# Tuning a nanobody against a small secreted fungal protein

The target was a small secreted protein from the Leotiomyceta fungi, or possibly one domain of it. Its site combined strands bearing aromatic and aliphatic side chains with neighbouring loops and a bit of helix, where charged and polar groups sat.

Target sequence: MFCRCSYIISLLAFLSFFAGSGAEQGLNITAISAANGESTLECWNLFSPPGDFAGAANYPIGNFEGAFIGVLPPQTYIGQAWARTYHRYSLVLSGLVHITLPNSKHEAWLQGGQYGLLIAADLKNTSKSGHITDFPAKDQTVIAQFPILGDLPEHAVLYKGPCKLPELIGL

The starting binder was a 117-residue nanobody: QVQLVESGGGLVQPGGSLRLSCAASRSISRFYEMGWYRQAPGKERESVASHVLDSYTYYADSVKGRFTISRDNAKNTVYLQMNSLKPEDTAVYYCTTEGPYGGKESWGQGTQVTVSS

In silico complex, binder last:
């Protein structure tokens, strides 16, 4: 009398797991953002439906002006920083980046591979104090910077603080 | 070691205009943001305008439509054209440079702008 109801419930639960994936609609990324005049750290889902080419998921990330590769000496402390006049992606190729906030306990650690991508969106007119940047590795840090041409990408905020390992692309 | 020298400040009546210049002692990479801050007596220093690369220009809300920043890389100079000046624009104006990582800046000594009847 109860076996058929159990099958139906189990099947619906199985379908719910497959239907709830947000990763197919975008790219998860740690963001330095601003709220109430101060810089924040958030985990974003960038709206970027992936293309399906040669079995790869290909996430468009827009156009850039003045992209470059930076090579930072070991243990280079920057201090107070902003996104400045433009939003940008930063991609850590090797080494280590540490981001802290003057008015929050949230912090982000970025290294190469799955953890290396960041968007900076705390423009100087949106954040009074900025964020704090450090390149603390004992080896040089190699980073690519991509100044975003155009508007800030459409996104949803998943939660406060940097993205956690299960949300990042690359594993 | 980049030295920045401001000029063009002075006393002007409300509604008047001034053009500030900032000459750098050597070529500044287009990846460096050059800009203007100001500090009025008893107030914190605030960003007024800046320019970097080709497409990125910032203006504070209080100066939009009245001030124009321009950059002449061949002369290592940045300009601030200030029109329709108000008493609230009275401040010391500082030229700055800032690297692509948002840190270490060079500052000029400042030039006084006074808007008064």
């Amino acid at each position: 009398m109860f076996c058929r109801c159990s099958y139906i419930i189990s099947l619906l639960a199985f379908l719910s797991f497959f239907a709830g994936s947000g990763a197919e609609q975008g790219l998860n990324i740690t963001a330095i953002s601003a709220a109430n005049g101060e810089s924040t750290l958030e985990c974003w889902n960038l709206f970027s439906p992936p293309g399906d080419f040669a079995g790869a998921a290909n996430y468009p990330i827009g156009n850039f002006e003045g992209a470059f590769i930076g090579v930072l000496p070991p243990q280079t402390y920057i201090g107070q920083a902003w996104a400045r006049t433009y939003h940008r992606y930063s991609l850590v190729l090797s080494g280590l980046v540490h981001i802290t906030l003057p008015n929050s306990k949230h912090e982000a650690w970025l290294q190469g591979g799955q953890y290396g991508l960041l968007i900076a969106a705390d423009l100087k007119n949106t954040s009074k104090s900025g964020h704090i940047t450090d390149f603390p590795a004992k080896d040089q840090t190699v980073i690519a910077q991509f100044p975003i041409l155009g508007d800030l990408p459409e996104h949803a905020v998943l939660y406060k603080g940097p993205c956690k390992l299960p949300e990042l692309i690359g594993l | 070691q980049v030295q920045l020298v401001e000029s063009g400040g002075g006393l002007v009546q409300p509604g008047g205009s001034l053009r500030l210049s900032c000459a750098a002692s050597r070529s500044i990479s287009r990846f460096y943001e050059m800009g203007w801050y100001r500090q009025a007596p008893g107030k914190e220093r605030e960003s007024v305008a800046s320019h970097v690369l080709d497409s990125y220009t910032y203006y504070a809300d209080s100066v939009k439509g009245r001030f124009t920043i321009s950059r002449d890389n061949a002369k290592n100079t940045v300009y601030l054209q200030m029109n329709s000046l108000k008493p609230e624009d009275t401040a010391v104006y500082y030229c700055t440079t800032e690297g692509p990582y948002g840190g270490k800046e060079s500052w000029g000594q400042g030039t006084q702008v006074t808007v008064s009847s």

All structures here were computed, and every verdict on binding is a prediction drawn from scoring a modelled interface, with nothing measured. Residues are numbered sequentially along each chain, so the nanobody numbers are not Kabat or IMGT positions. Each round was compared with the parent, meaning the best design up to that point.

At the start, the binder's CDR3 lay against the target's strands around Phe68 and Leu72 and reached across to target Lys124. CDR2 met target Glu65, Thr85 and Tyr86, while CDR1 made salt bridges to target Glu65 and Arg84.

## CDR3 and binder position 50

Round 1 made E98R in CDR3, which, per the model, probably lowered affinity by a wide margin. Binder Glu98 had formed a salt bridge with target Lys124, and with arginine there the complex could not be modelled reliably. A long, positive side chain was likely a poor fit beside target Lys124 and Arg84, both positive themselves.

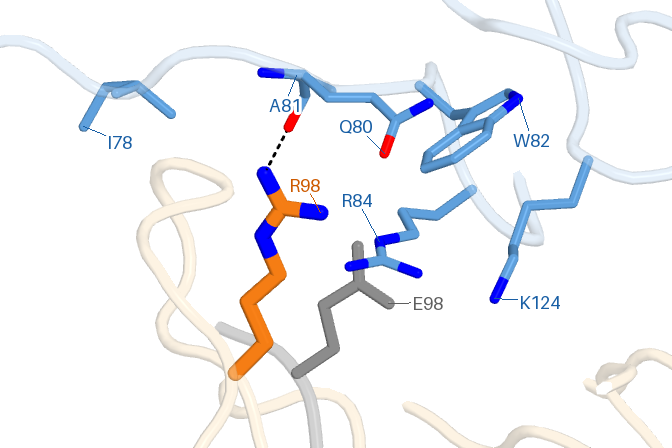
E98R near target Trp82, Arg84 and Lys124, with the old side chain in gray, the new one in orange and target residues in blue. Throughout, dashed lines are the polar contacts of just the one model drawn; some don't hold up in repeat predictions, and the text doesn't count them.

Round 2 evaluated Y101E, also in CDR3, which hurt predicted binding badly. Binder Tyr101 had rested against target Phe68, Leu72, Ile78, Ile143 and Gln145, whereas the glutamate variant found no convincing placement. That patch is mostly greasy, so a carboxylate would presumably give up its water and get little in return.

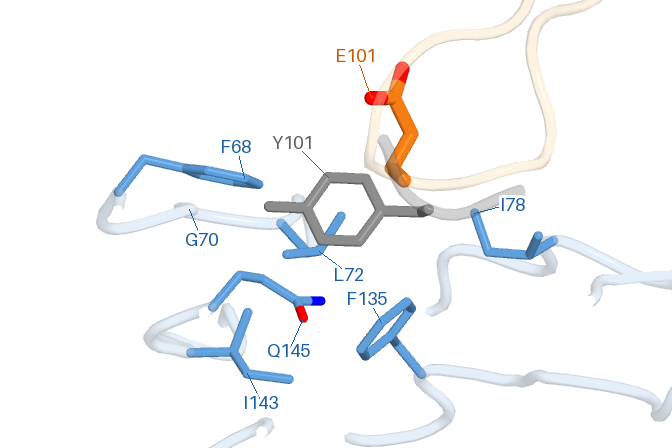
Y101E laid onto the earlier design's pose, with target Phe68, Leu72, Ile78, Ile143 and Gln145.

Following S50N and E98S together in round 3, the target was expected to be bound better than by the parent. In CDR2, binder Ser50 had hydrogen-bonded to target Thr85, and Asn50 leaned against it instead. Binder Ser98 gave up the salt bridge to target Lys124 but touched and hydrogen-bonded to target Arg84.

The rest of CDR3 engaged further. The backbones of binder Pro100 and Gly102 bonded to target Arg88 and Trp82 respectively, and binder Lys104 met target Ile78, although binder Phe31, Glu33 and Leu53 lost some packing. A smaller residue at 98 may have let the loop settle closer, but this round could not split the credit. Both mutations were carried forward.

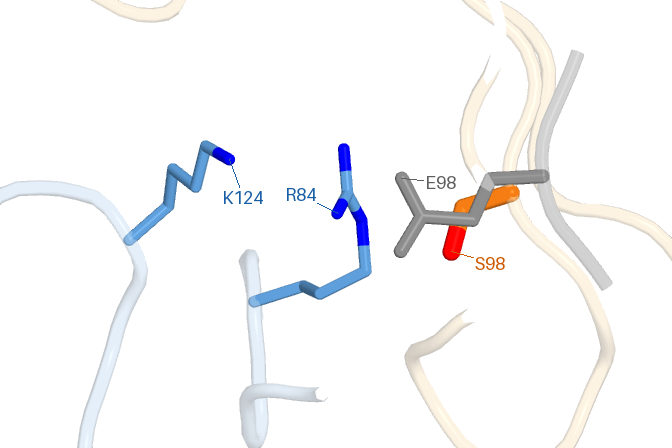
E98S with target Arg84 and Lys124.

Round 4 tried N50T, and the model suggested that it reduced affinity. Binder Asn50 had sat against target Thr85, which threonine only grazed. The shorter, branched side chain may have lacked the reach, and asparagine stayed.

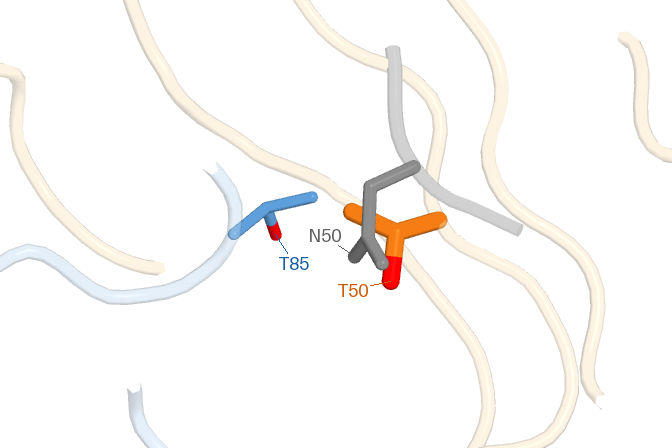
N50T with target Thr85.

## CDR3 along the strands and basic residues

Round 5 assessed E105V, which sharply weakened predicted binding. In the parent, binder Glu105 paired with both target Arg84 and Lys124, and the valine variant gave no trustworthy complex. Valine cannot balance either charge, so the acid was probably an important anchor.

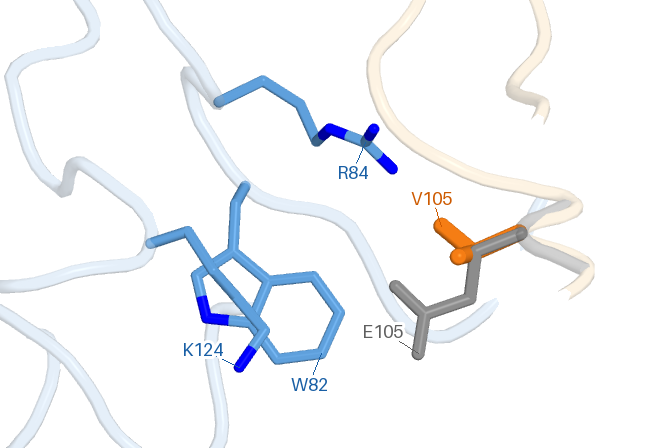
E105V with target Trp82, Arg84 and Lys124.

After S98I in round 6, the target was predicted to be held much less well than by the parent. Binder Ile98 still touched target Arg84 but could not make serine's hydrogen bond. The backbone bonds from binder Pro100 and Gly102 also disappeared, as did the packing of framework Tyr37 on target Lys124. The added bulk may have pushed the loop off its seat.

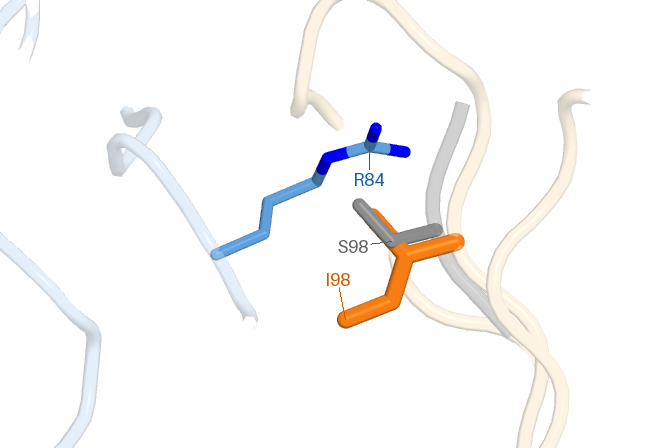
S98I with target Arg84.

Round 7 introduced Y101Q, which by the model probably lowered affinity. Binder Gln101 kept in touch with target Leu72, reached target Phe135 and hydrogen-bonded to target Gln145, but lost the ring's contacts with target Phe68 and Ile143. Binder Phe31 also left target Phe68, and new contacts from binder Leu53, Thr96 and Glu105 did not compensate. Taken with round 2, this suggested that the patch preferred a broad ring, tolerating a neutral amide better than a charge.

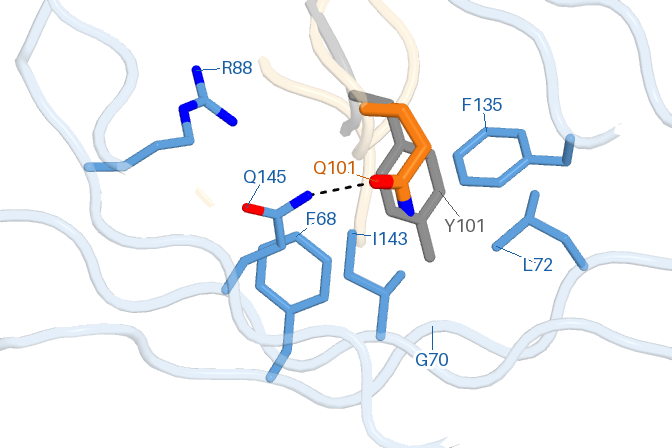
Y101Q with target Phe68, Leu72, Phe135, Ile143 and Gln145.

Round 8 looked at G102E, which did heavy damage to computed binding. Binder Gly102 had made a backbone-to-backbone hydrogen bond with target Trp82, and the mutant could not be placed with confidence. Such a close approach of main chains likely left no room for a glutamate, and the loop may also have needed glycine's flexibility.

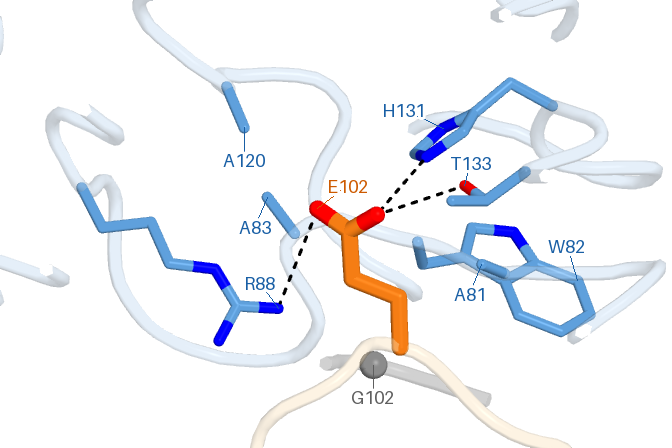
G102E with target Ala81, Trp82, Ala83 and Arg88.

With G103R in round 9, the target was expected to be bound far more weakly than by the parent. Binder Gly103 had only skimmed target Ile78, Gln80 and Ala81, and the arginine variant yielded no dependable pose. Light contact need not mean spare room: glycine may have been what allowed the loop to turn so near the strand.

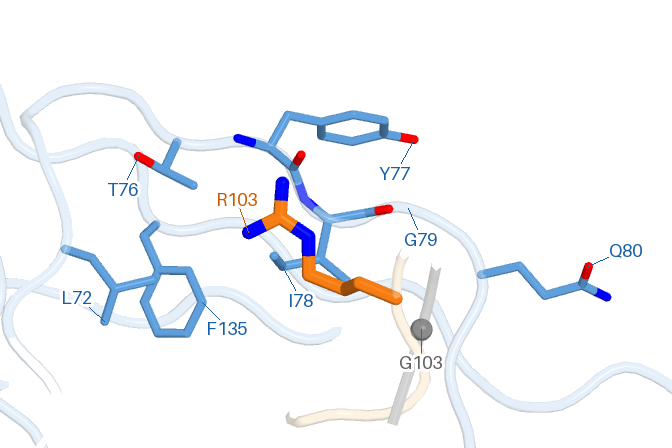
G103R laid onto the earlier design's pose, with target Tyr77, Ile78, Gly79 and Gln80.

## CDR2 around target Glu65 and Tyr86

Round 10 made V52D, which the model indicated would cut affinity steeply. Binder Val52 had lain against target Tyr86, and no reliable arrangement emerged with aspartate. Target Arg84 and Arg88 were in the neighbourhood, but the immediate partner was an aromatic ring, which probably suited a nonpolar side chain better.

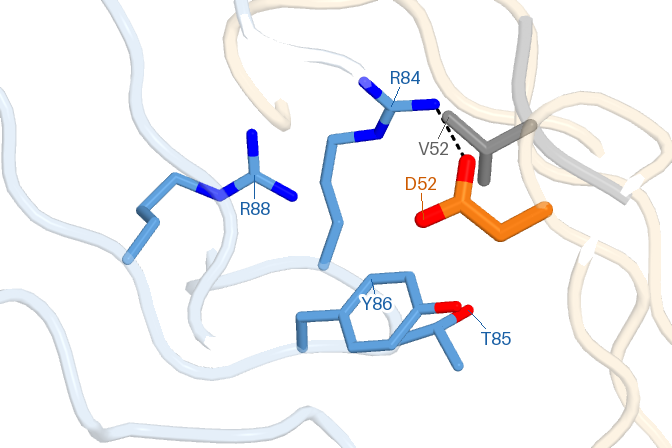
V52D with target Arg84, Thr85, Tyr86 and Arg88.

Round 11 evaluated S55G with G103I, a pair that greatly harmed predicted binding. Binder Ser55 had only brushed target Glu65, and binder Gly103 was still lightly touching the strand around target Ile78. The double mutant's pose was too uncertain to read. Crowding at 103 would agree with round 9, but a looser CDR2 could also have contributed.

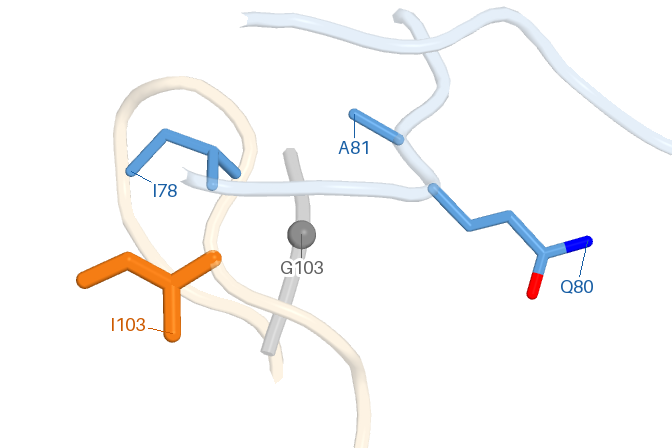
G103I laid onto the earlier design's pose, with target Ile78, Gln80 and Ala81.

Following Y56F in round 12, the target was predicted to be bound more tightly than by the parent. Binder Tyr56 had contacted target Glu65 and Tyr86. Phenylalanine kept those and added target Gly66, Pro147 and Leu149, so dropping the hydroxyl apparently let the ring nestle into a largely nonpolar corner.

Elsewhere, binder Tyr37 and Thr96 gained hydrogen bonds to target Thr85 and Arg84 respectively, and binder Glu105 met target Trp82, while the Pro100 backbone let go of target Arg88. Y56F joined S50N and E98S in the parent.

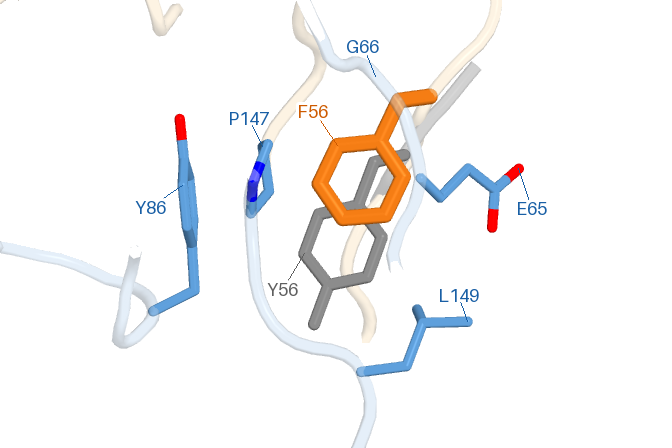
Y56F with target Glu65, Gly66, Tyr86, Pro147 and Leu149.

## Binder position 104 and the edge by target Ile78

Round 13 tried K104Y, which, per the model, probably left affinity about where it was. Like the lysine, binder Tyr104 lay on target Ile78, and it added a hydrogen bond to the backbone of target Tyr77. Meanwhile binder Tyr101 lost touch with target Phe135, so gain and loss may have cancelled. The parent kept lysine.

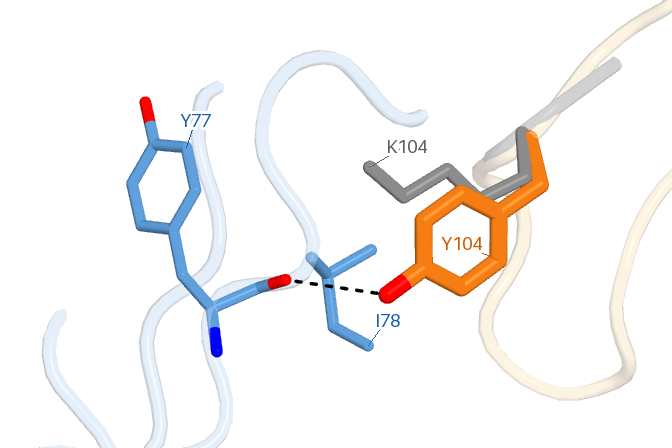
K104Y with target Tyr77 and Ile78.

Round 14 assessed P100E with K104I, which together were very costly to predicted binding. Binder Pro100 had rested on target Phe68 and binder Lys104 on target Ile78, but the variant had no credible docked structure. Swapping a rigid, nonpolar proline for an acid beside a phenyl ring was a plausible cause, though the isoleucine could not be cleared.

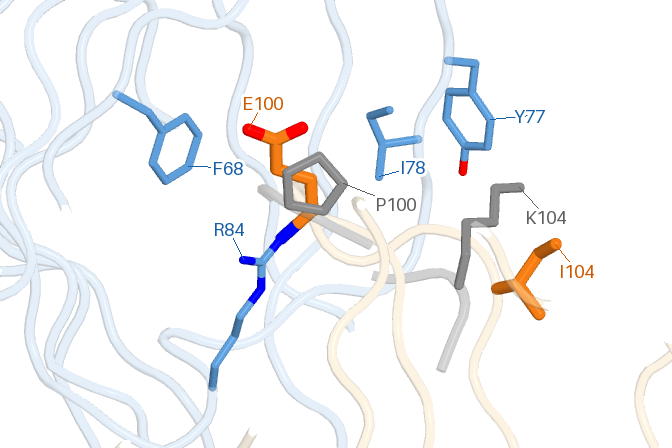
P100E and K104I with target Phe68, Tyr77, Ile78 and Arg84.

After N50H and K104V in round 15, the target was expected to be bound less well than by the parent. The nanobody shifted, leaving binder His50 only marginally in contact with target Thr85, and binder Val104 away from target Ile78 and just grazing target Lys124. Binder Phe31, Leu53 and Asp54 picked up contacts, but binder Tyr37 lost its hold on target Thr85 and Lys124, and binder Phe56 left target Gly66. Either mutation could have caused the slide.

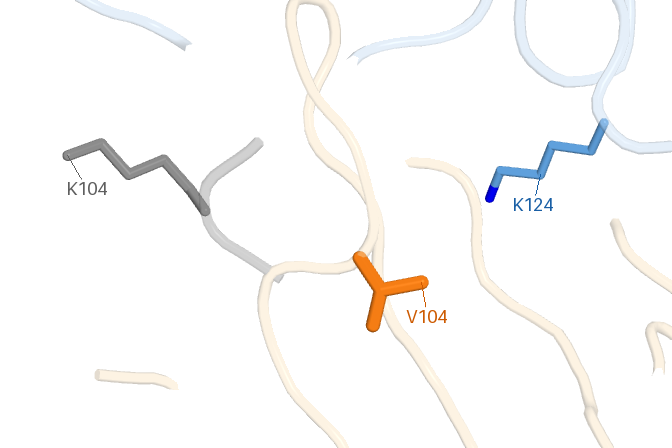
K104V with target Lys124, the old binder laid onto the new pose.

## CDR1 and the flanks of the CDR3 tip

Round 16 introduced F31I in CDR1, which by the model probably boosted affinity. Binder Phe31 no longer had any consistent contact with the target in this parent, and isoleucine made none either. The contacts therefore did not explain the gain, though an indirect effect on loop shape was possible. F31I was carried forward.

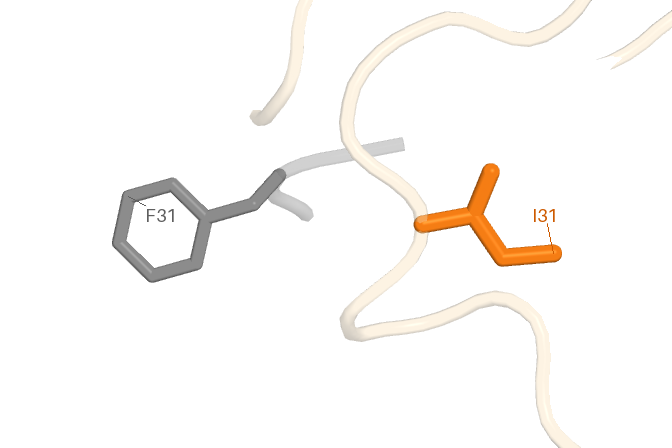
F31I with the old binder laid onto the new pose and no target residue near enough to draw.

Round 17 evaluated S98E, a return to the starting residue, which hurt predicted binding severely. Binder Glu98 replaced serine's hydrogen bond with salt bridges to target Arg84 and Lys124. Binder Tyr32, Gly99 and Tyr101 found new contacts, but the hydrogen bonds from binder Tyr32 to target Tyr86 and from binder Tyr37 to target Thr85 broke, and binder Glu44 left target Asn125.

This isolated the value of Ser98, at least in this background. With binder Glu105 already serving the same basic pair, a second acid may have added more crowding than attraction. Arginine and isoleucine had also fared poorly here, pointing to size as a shared problem.

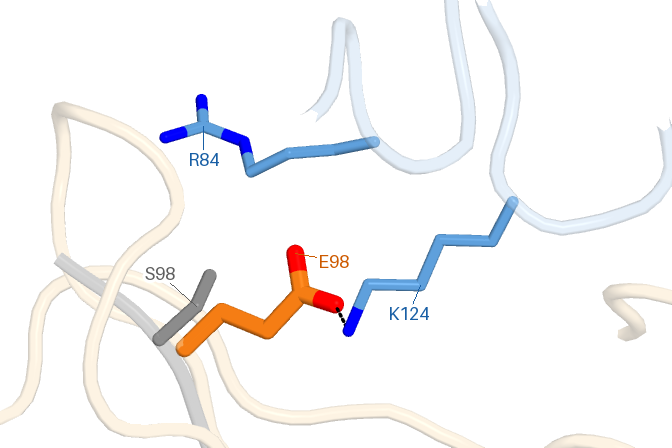
S98E with target Arg84 and Lys124.

With G103Y in round 18, the target was predicted to be bound far worse than by the parent. Binder Tyr103 did press against target Ile78 and Ala81, which glycine had only skimmed. However, binder Tyr101 lost its packing on target Phe135, binder Lys104 on target Ile78, and binder Glu105 on target Arg84. The ring seemed to win its own contacts by displacing its neighbours.

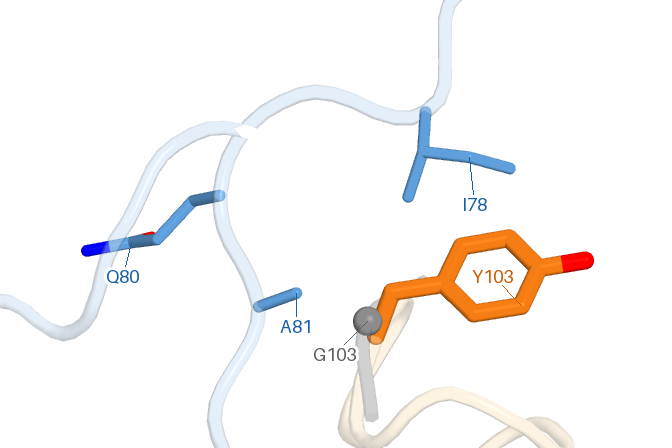
G103Y with target Ile78, Gln80 and Ala81.

## The whole interface

The best design came from round 16 and carried F31I, S50N, Y56F and E98S. It was predicted to bind far better than the starting nanobody, with a confidently modelled interface.

Final sequence: QVQLVESGGGLVQPGGSLRLSCAASRSISRIYEMGWYRQAPGKERESVANHVLDSFTYYADSVKGRFTISRDNAKNTVYLQMNSLKPEDTAVYYCTTSGPYGGKESWGQGTQVTVSS

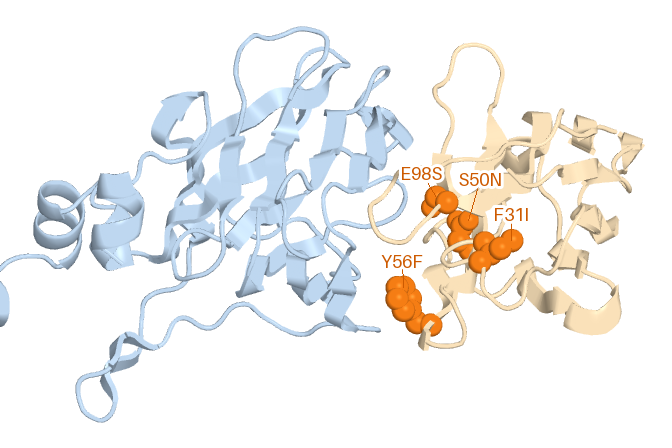
The final complex, with the target in pale blue, the binder in pale orange and side chains that differ from the start as orange spheres.

For this target, the predictions favored aromatic rings in two places: binder Tyr101 on the patch around target Phe68, Leu72, Phe135 and Ile143, and binder Phe56 among target Tyr86, Pro147 and Leu149. At target Arg84 and Lys124, they favored an acid at binder 105 with a small, polar serine at 98. Glycines at binder 102 and 103 appeared to keep CDR3 close enough for its backbone to pair with target Trp82.

Around that core, the models preferred asparagine to threonine at binder 50, valine to aspartate at 52 and, for unclear reasons, isoleucine to phenylalanine at 31. Binder 104 accepted lysine or tyrosine, and Pro100 was only ever replaced in a double mutant that fared badly. The predictions argued against acids facing the nonpolar patches, larger side chains at binder 98, 102 or 103, and any new salt bridge or packing that came at the expense of neighbouring contacts.